# Designing a minibinder for the Nocardia farcinica tail assembly chaperone

Target, the tail assembly chaperone: MSRNRNRRPRPAGAPEPQDFKPKSPAEREAKGGDTVEVKFRGMTFEVAADPAKWSYWQVTQWLPSNNFANACIGLLGPGQTAKIHMRYPDLTSVGALELFSELFMEIAKATGFGNTGNS

Starting binder: SEEAEDIFLLFRLRVLLSLARVAVEKRSSRIRAFVRQMKRRMRRRAARRPEETRRQAEALIRRIERVLAQ

Predicted starting complex, target first:
């Protein structure tokens, strides 16, 4: 009996099964558990804290060519990117350019990407 | 190593140039302000680096300034 007509959305502390979620590329590359929290348009994301350790193939190769969408998707991974998809299901190509450039700016602030104290 | 540090500094300036172009294209005052702030910080850091790095950094900073002037 997998159906229940009277279900209530009461996830009172029930843990989500993490072993069914694939790890994002950014999570795999941030293997030491070092992440920072980034708040953006009411959403919260976890991003690898040390930009020097960001994956070249998934993240940093995109940055000089203005492809902030691919860079951010690489940093977030599919699970966290899904939050943006759910929030903006009708996101246009022009809207994505604006959104992801602003998101990268917030990531850069949180990780100190442009900061001299960031090695 | 100091060589890796200099390579990363120049890379970050290339990313900043890329972001400056987006700021102008989208007419985003928030991104433009961020680019100006980061440009100033990176100029200060570059000033303490070897001559070759300083020369390359200043070239990138001038390009950023030209973009922001549009």
């Amino acid at each position: 009996m997998s159906r229940n007509r009277n279900r209530r959305p009461r996830p009172a502390g029930a843990p989500e099964p993490q072993d069914f979620k694939p790890k994002s590329p950014a999570e795999r590359e941030a293997k030491g558990g070092d992440t920072v929290e980034v708040k953006f348009r009411g959403m919260t994301f976890e991003v690898a804290a040390d930009p020097a350790k960001w994956s070249y193939w998934q993240v940093t190769q995109w940055l000089p060519s203005n492809n902030f969408a691919n860079a951010c998707i690489g940093l977030l991974g599919p699970g966290q990117t899904a939050k943006i998809h759910m929030r903006y299901p009708d996101l246009t190509s022009v809207g994505a350019l604006e959104l992801f450039s602003e998101l990268f700016m917030e990531i850069a602030k949180a990780t100190g990407f442009g900061n001299t104290g960031n090695s | 190593s100091e060589e890796a540090e200099d390579i990363f500094l120049l890379f970050r300036l290339r990313v900043l140039l890329s972001l400056a172009r987006v700021a102008v294209e989208k007419r985003s005052s928030r991104i433009r302000a961020f680019v100006r702030q980061m440009k100033r910080r990176m100029r200060r850091r570059a000033a303490r680096r070897p001559e070759e790095t300083r020369r390359q950094a200043e070239a990138l900073i001038r390009r950023i300034e030209r973009v922001l002037a549009q």

All structures and changes in binding here are computed predictions, not measurements.

## Helix 1 and the target's Leu63–Phe68 stretch

Q: Is the binder mutant Ser18→Trp/Arg45→Tyr predicted to retain less affinity than the starting design, its parent?

A: Yes, it retains less, and the parent stays. On helix 1, Ser18 hydrogen-bonds to the target's Leu63 backbone and to Asn66, while Arg45 on helix 2 rests against target Thr116. The mutant cannot be placed reliably. Tryptophan may be too bulky for serine's niche, though either mutation could be responsible.

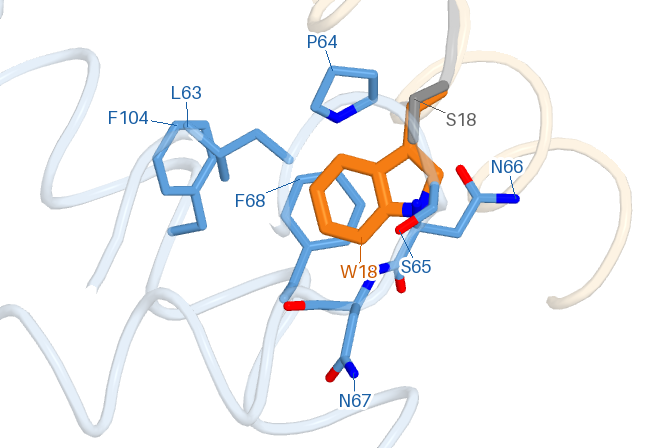
Ser18→Trp laid onto the parent's pose, with the old side chain gray, the new one orange and target residues, including Leu63 and Asn66, blue. Throughout, dashed lines are the polar contacts of just the one model drawn; the text counts only contacts that most of the models share.

Q: Is Ile7→Ala/Phe8→Arg a stronger binder, a weaker binder or no change?

A: A stronger binder by prediction, and it becomes the parent. Position 7 has no steady contact with either side chain. Arg8 gives up phenylalanine's packing against target Pro51 and Ala52, while binder Arg12 gains a hydrogen bond to the target's Gly112 backbone and Arg45 loosens from Thr116. The new bond may help, but neither mutation can be credited alone.

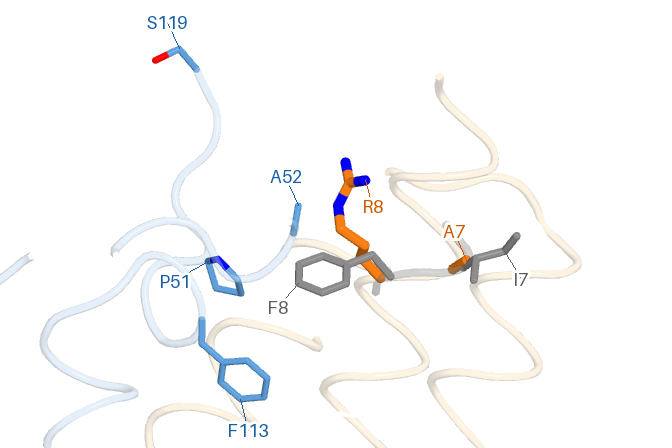
Ile7→Ala/Phe8→Arg, with target Pro51, Ala52 and Phe113.

Q: Does Ser18→Gln/Arg30→Gly compromise binding?

A: Yes, predicted binding is severely compromised, and no dependable pose emerges. Glutamine may be too long to copy serine's hydrogen bonds to the target's Leu63 and Asn66 backbones. Glycine removes the side chain that lies against target Met105 and forms a salt bridge with Glu106, and it may also destabilize helix 2.

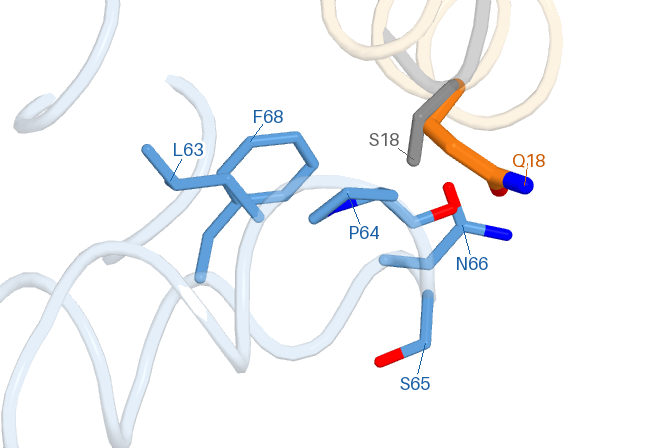
Ser18→Gln laid onto the parent's pose, beside target Leu63, Pro64 and Asn66.

Q: Does Phe11→Ile/Leu19→Asn retain less affinity than the parent?

A: Yes, it is predicted to retain far less. The parent's Phe11 covers target Thr60 and Pro64, and its Leu19 meets target Phe68. Losing the ring and making the leucine site polar probably erodes this hydrophobic face, although the mutant's placement is too uncertain to show how.

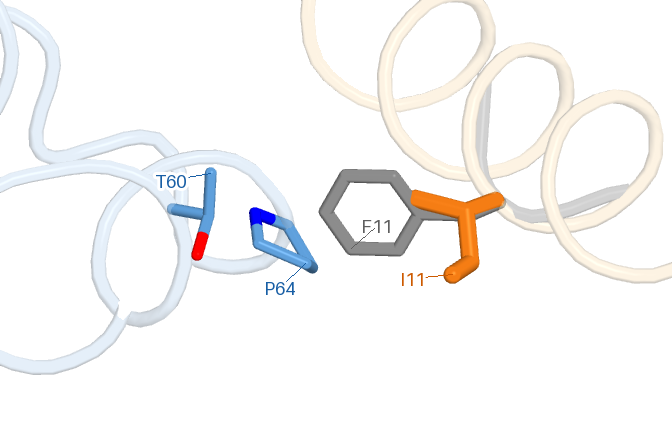
Phe11→Ile overlaid on the parent's pose, with target Thr60 and Pro64.

Q: Where does Glu5→Lys/Leu19→Glu belong: stronger, weaker or unchanged?

A: Much weaker in the model, with no trustworthy pose. Binder Glu5 only grazes target Asn118, whereas Leu19 sits against target Phe68. Burying a charge beside that aromatic ring seems the likelier cost, but the charge reversal at position 5 may contribute.

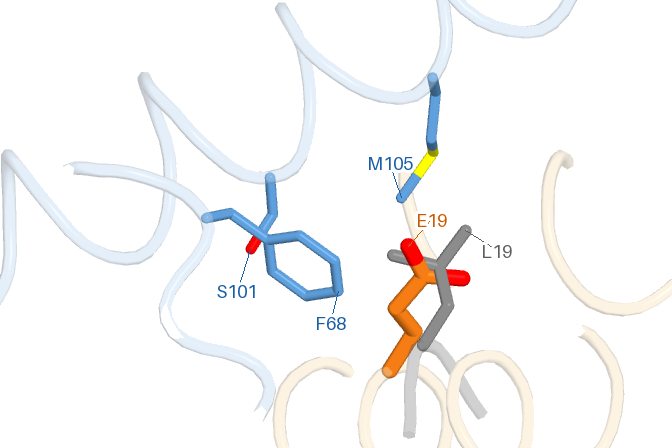
Leu19→Glu, with target Phe68, Ser101 and Met105.

Q: Is binding compromised by Phe11→Gln/Lys26→Arg?

A: Yes, computed binding falls sharply, and the mutant's position is unresolved. Glutamine puts a polar amide where a ring lies over target Thr60 and Pro64. Arginine keeps the charge of Lys26, which leans on target Leu97, so suspicion falls mainly on the lost ring.

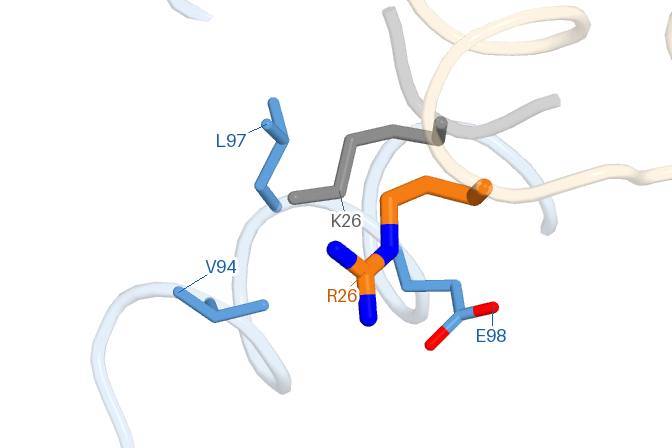
Lys26→Arg, with target Val94, Leu97 and Glu98.

Q: Does Val15→Met/Arg45→Asn hold less affinity than the parent?

A: Yes, far less is predicted, and no clear binding mode appears. Binder Val15 nestles among target Leu63, Phe104 and Phe113, while Arg45 only brushes Thr116. Methionine is also hydrophobic, so its length may be the problem in a space that suits valine.

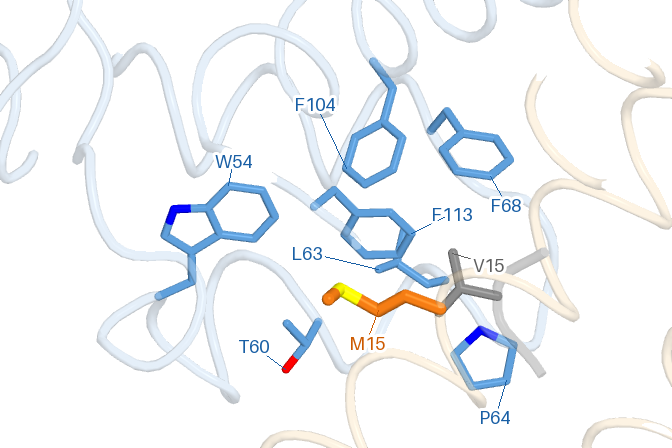
Val15→Met, with target residues including Leu63, Phe104 and Phe113.

## The ends of helix 1 and the target's Leu97

Q: Which bin fits Lys26→Leu/Met42→Leu: stronger, weaker or no change?

A: Much stronger, as modelled, and both mutations pass into the new parent. Leu26 lies against target Leu97 and Glu98, where the parent's lysine reaches only Leu97. On helix 2, Leu42 loses methionine's contact with target Thr116. A nonpolar partner for Leu97 plausibly explains the gain, though it is not tested alone.

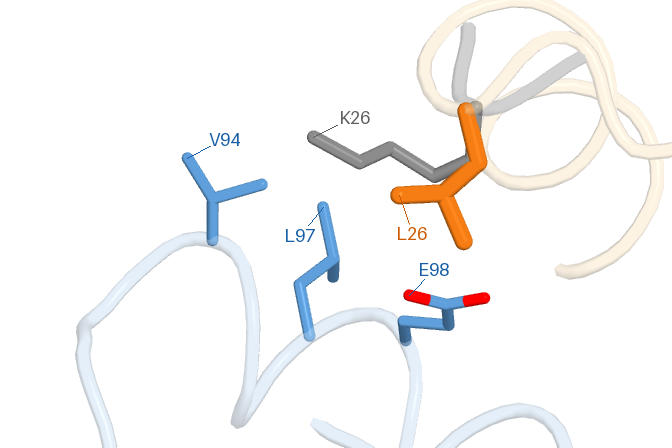
Lys26→Leu, with target Val94, Leu97 and Glu98.

Q: Does Arg14→Glu/Val22→Ile compromise binding?

A: Yes, predicted binding suffers greatly. Ile22 keeps valine's target partners, Asn66, Phe68 and Leu97, and Glu14 loses only a faint touch on target Pro64. Nearby, binder Ser18 rearranges its hydrogen bonds, losing the one to the Asn66 backbone, and Val15 gains contact with Phe68. Extra bulk or reversed charge may shift the helix, but the contacts do not explain so large a drop.

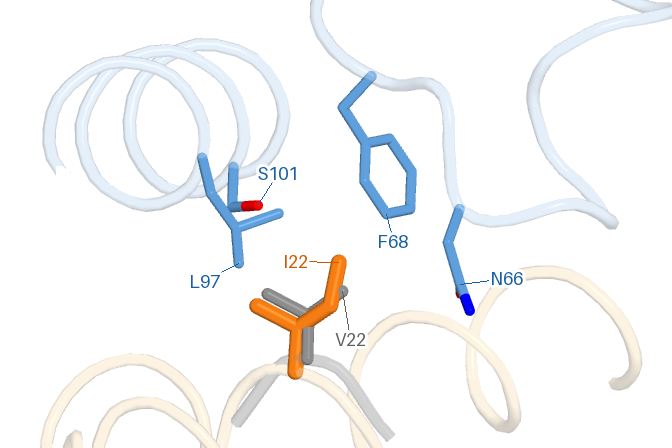
Val22→Ile, with target Asn66, Phe68, Leu97 and Ser101.

Q: Does Glu3→Pro/Ser29→Pro retain less affinity than the parent?

A: No, it is expected to retain about the same, and the parent is kept. Neither position engages the target steadily, before or after. Proline usually disrupts helices, but these sites lie near the starts of helices 1 and 2, where it is probably easier to accommodate.

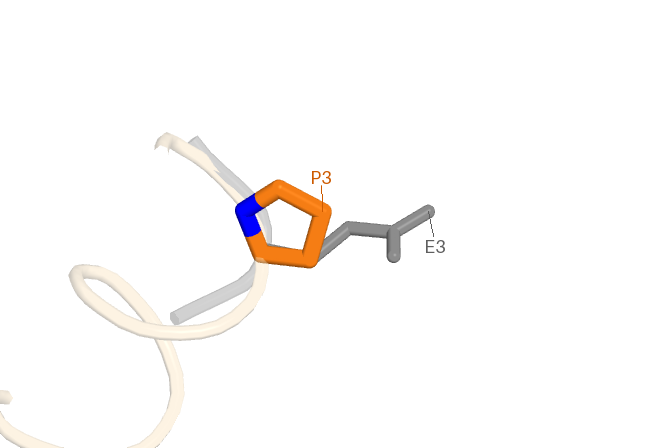
Glu3→Pro, with no target residue close enough to draw.

## The middle of helix 1 and the face of helix 2

Q: Would you sort Phe11→Ile/Ser18→Lys as stronger, weaker or unchanged?

A: Far weaker, by prediction. In this parent, Phe11 spans target Thr60, Leu63, Pro64 and Phe113, whereas Ile11 merely skims Val59. Lys18 trades serine's backbone hydrogen bonds for glancing contacts with target Trp62, Leu63 and Phe68. Binder Val22 also leaves Asn66, and a new bond from binder Arg12 to the Phe113 backbone apparently cannot compensate.

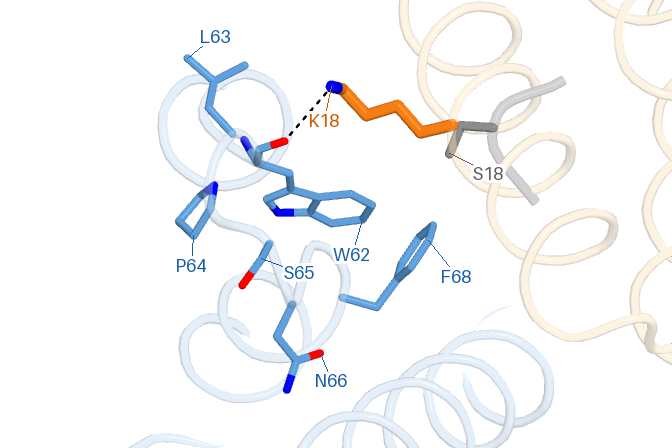
Ser18→Lys, with target residues including Trp62, Leu63 and Phe68.

Q: Is binding compromised in Phe11→Leu/Arg14→Glu?

A: Yes, heavily, according to the model. Leu11 only just reaches target Thr60 and Pro64, suggesting that a smaller hydrophobic group cannot replace the broad ring. Position 14 grazes Pro64 with either side chain, but its reversed charge could also matter.

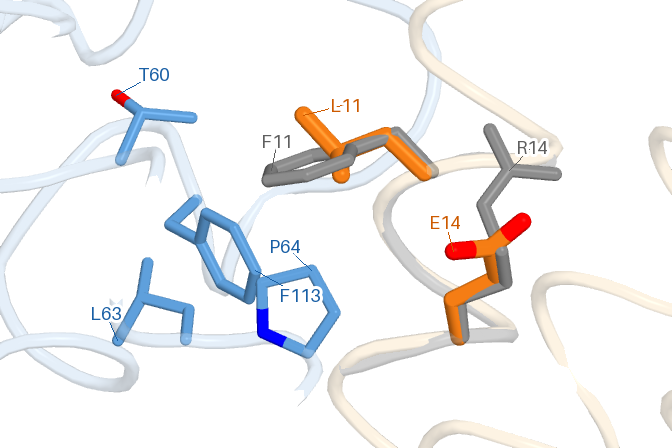
Phe11→Leu/Arg14→Glu, with target Thr60, Leu63, Pro64 and Phe113.

Q: Does Leu26→Tyr/Phe34→Val keep less affinity than the parent?

A: Yes, its computed affinity is far lower, and its pose is uncertain. From helix 2, Phe34 lies across target Met105, Ala108 and Lys109. Valine is probably too short to cover that surface, while tyrosine may crowd the spot Leu26 occupies beside target Leu97 and Glu98.

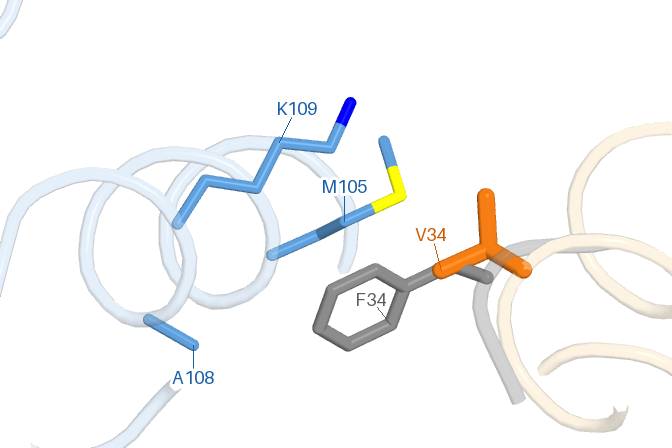
Phe34→Val laid onto the parent's pose, with target Met105, Ala108 and Lys109.

Q: Is Val22→Ala/Arg45→Leu stronger, weaker or no different?

A: It is a weaker binder in the prediction. Alanine reduces valine's packing against target Asn66, Phe68 and Leu97 to light touches on Asn66, Phe68 and Ser101, probably leaving a gap. Leu45 gives up the packing and backbone hydrogen bond that this parent's arginine makes with target Ser119, and only brushes Thr116.

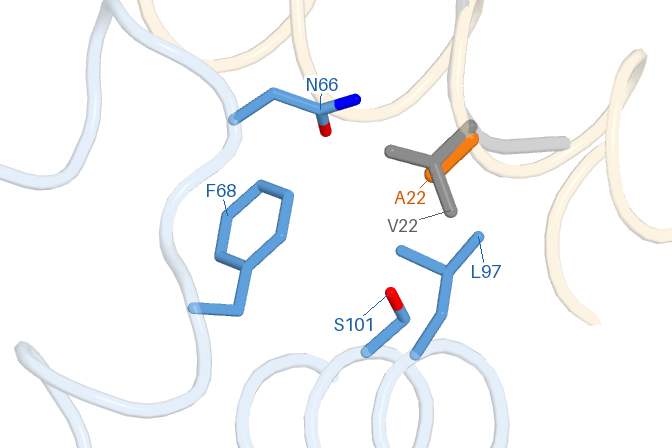
Val22→Ala, with target Asn66, Phe68, Leu97 and Ser101.

Q: Does Arg8→Phe/Leu19→Glu compromise binding?

A: Yes, modelled binding is far poorer, without a reliable pose. Arg8 has no steady contact here, and phenylalanine simply restores the starting residue. Glutamate again replaces the leucine that meets target Phe68. A similar result alongside a different mutation strengthens the inference that negative charge is unwelcome at position 19.

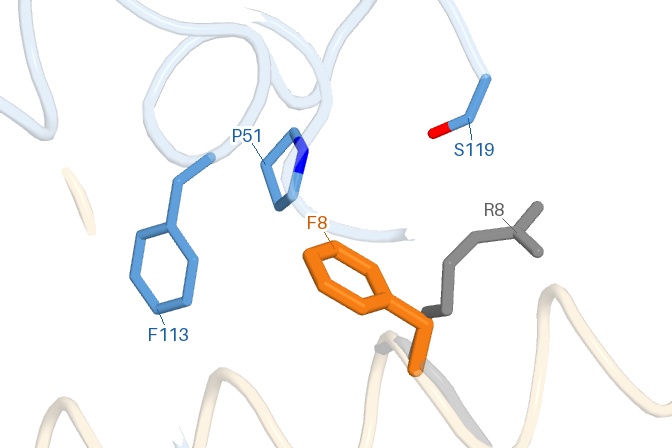
Arg8→Phe overlaid on the parent's pose, with target Pro51, Phe113 and Ser119.

Q: Does Arg14→Lys/Phe34→Met retain less affinity than the parent?

A: Yes, much less is predicted. Met34 keeps target Met105 but loses Ala108 and Lys109. Binder Leu19 and Met38 also settle against Met105, while Val15 parts from target Phe104. Lys14 preserves the charge and loses only a slight touch on target Pro64, so the missing ring seems the likelier cause.

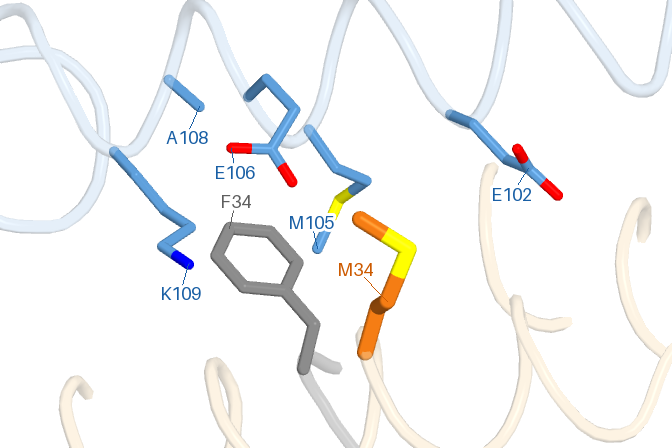
Phe34→Met, with target residues including Met105, Ala108 and Lys109.

## Around the target's Phe113–Ser119 loop

Q: Which bin takes Arg12→Tyr/Leu26→Val: stronger, weaker or no change?

A: Stronger, as computed, and this mutant becomes the parent. Arg12 rests only on target Phe113, whereas Tyr12 extends along Phe113, Gly114 and Asn115 and hydrogen-bonds to the Asn115 backbone. Val26 keeps leucine's contacts with target Leu97 and Glu98. Binder Leu9, Val22 and Leu42 gain packing against Thr116, Ser101 and Gly114, respectively. Tyrosine's flat ring plausibly suits this loop, though valine may share the credit.

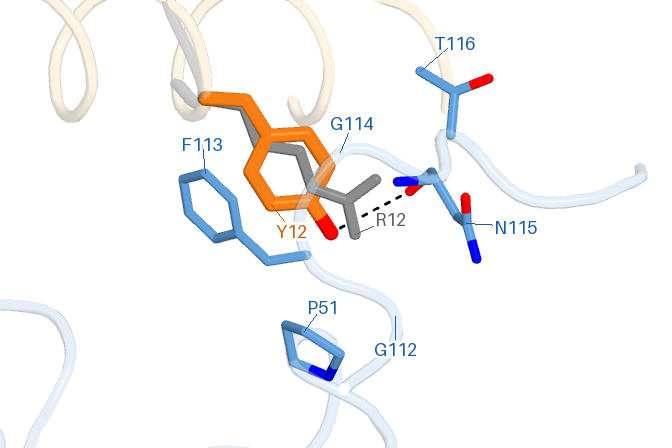
Arg12→Tyr, with the earlier binder laid onto the new pose, beside target Phe113, Gly114 and Asn115.

Q: Is binding compromised by Val15→Gln/Leu19→Met?

A: Yes, predicted binding drops steeply, and the mutant has no well-defined placement. Glutamine brings a longer, polar side chain to the hydrophobic cluster of target Leu63, Phe104 and Phe113. That probably costs more than the milder change to methionine beside target Phe68.

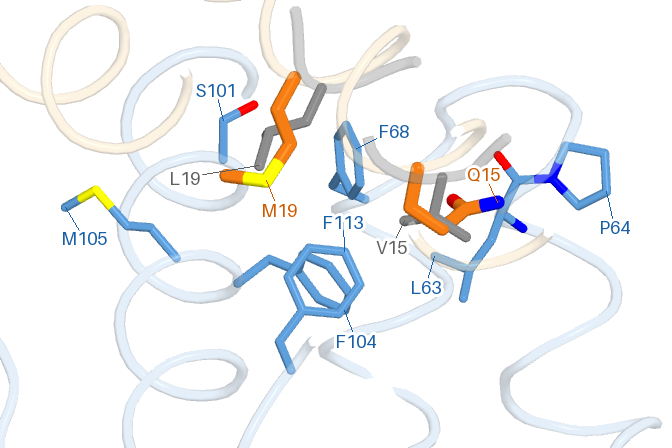
Val15→Gln/Leu19→Met, with target residues including Leu63, Phe68, Phe104 and Phe113.

Q: Does Glu5→Ala/Arg45→Asn retain less affinity than the parent?

A: No, its predicted affinity is about the same, so the parent stays. Ala5 loses glutamate's hydrogen bond to target Ser119 and most of its contact with Thr116. Asn45 hydrogen-bonds to Thr116, which arginine only skims. These changes may cancel, or both may matter little.

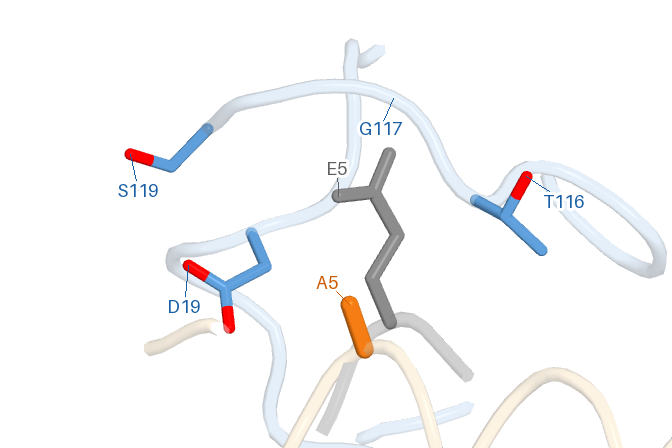
Glu5→Ala, with target residues including Thr116 and Ser119.

## The whole interface

The best design carries Ile7→Ala/Phe8→Arg/Arg12→Tyr/Lys26→Val/Met42→Leu. It has a confidently modelled interface and is predicted to bind far better than the starting binder.

Its sequence: SEEAEDARLLFYLRVLLSLARVAVEVRSSRIRAFVRQMKRRLRRRAARRPEETRRQAEALIRRIERVLAQ

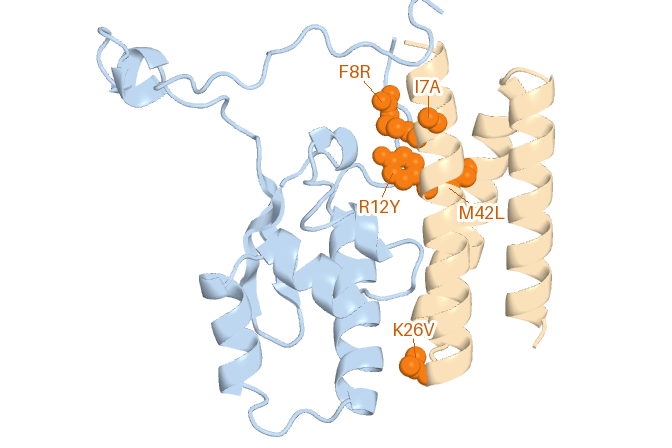
The final complex, with the target pale blue, the binder pale orange and side chains that differ from the start as orange spheres.

The predictions favor a closely fitted, mostly hydrophobic face on helix 1. Binder Phe11 supplies a ring over target Thr60, Leu63 and Pro64, and compact Val15 fits among Leu63, Phe104 and Phe113. Binder Leu19 and Val22 provide nonpolar partners for target Phe68. Amid these, small, polar Ser18 hydrogen-bonds to the target's backbone at Leu63 and Asn66.

Around that core, they favor tyrosine at binder position 12, along the target's Phe113–Asn115 stretch, and leucine or valine at 26, beside target Leu97. On helix 2, they favor keeping Phe34 across target Met105, Ala108 and Lys109, and Arg30 paired with target Glu106. Binder positions 3, 5, 29 and 45 appear more tolerant.

Because mutations come in pairs, each preference is an inference. With that caution, the predictions argue against larger side chains at binder positions 15 and 18, polar ones at 15 and 19, resizing Val22, and removing the rings at 11 and 34. They also favor keeping Arg14: it makes little contact, yet every mutant that replaces it is predicted to bind far more weakly.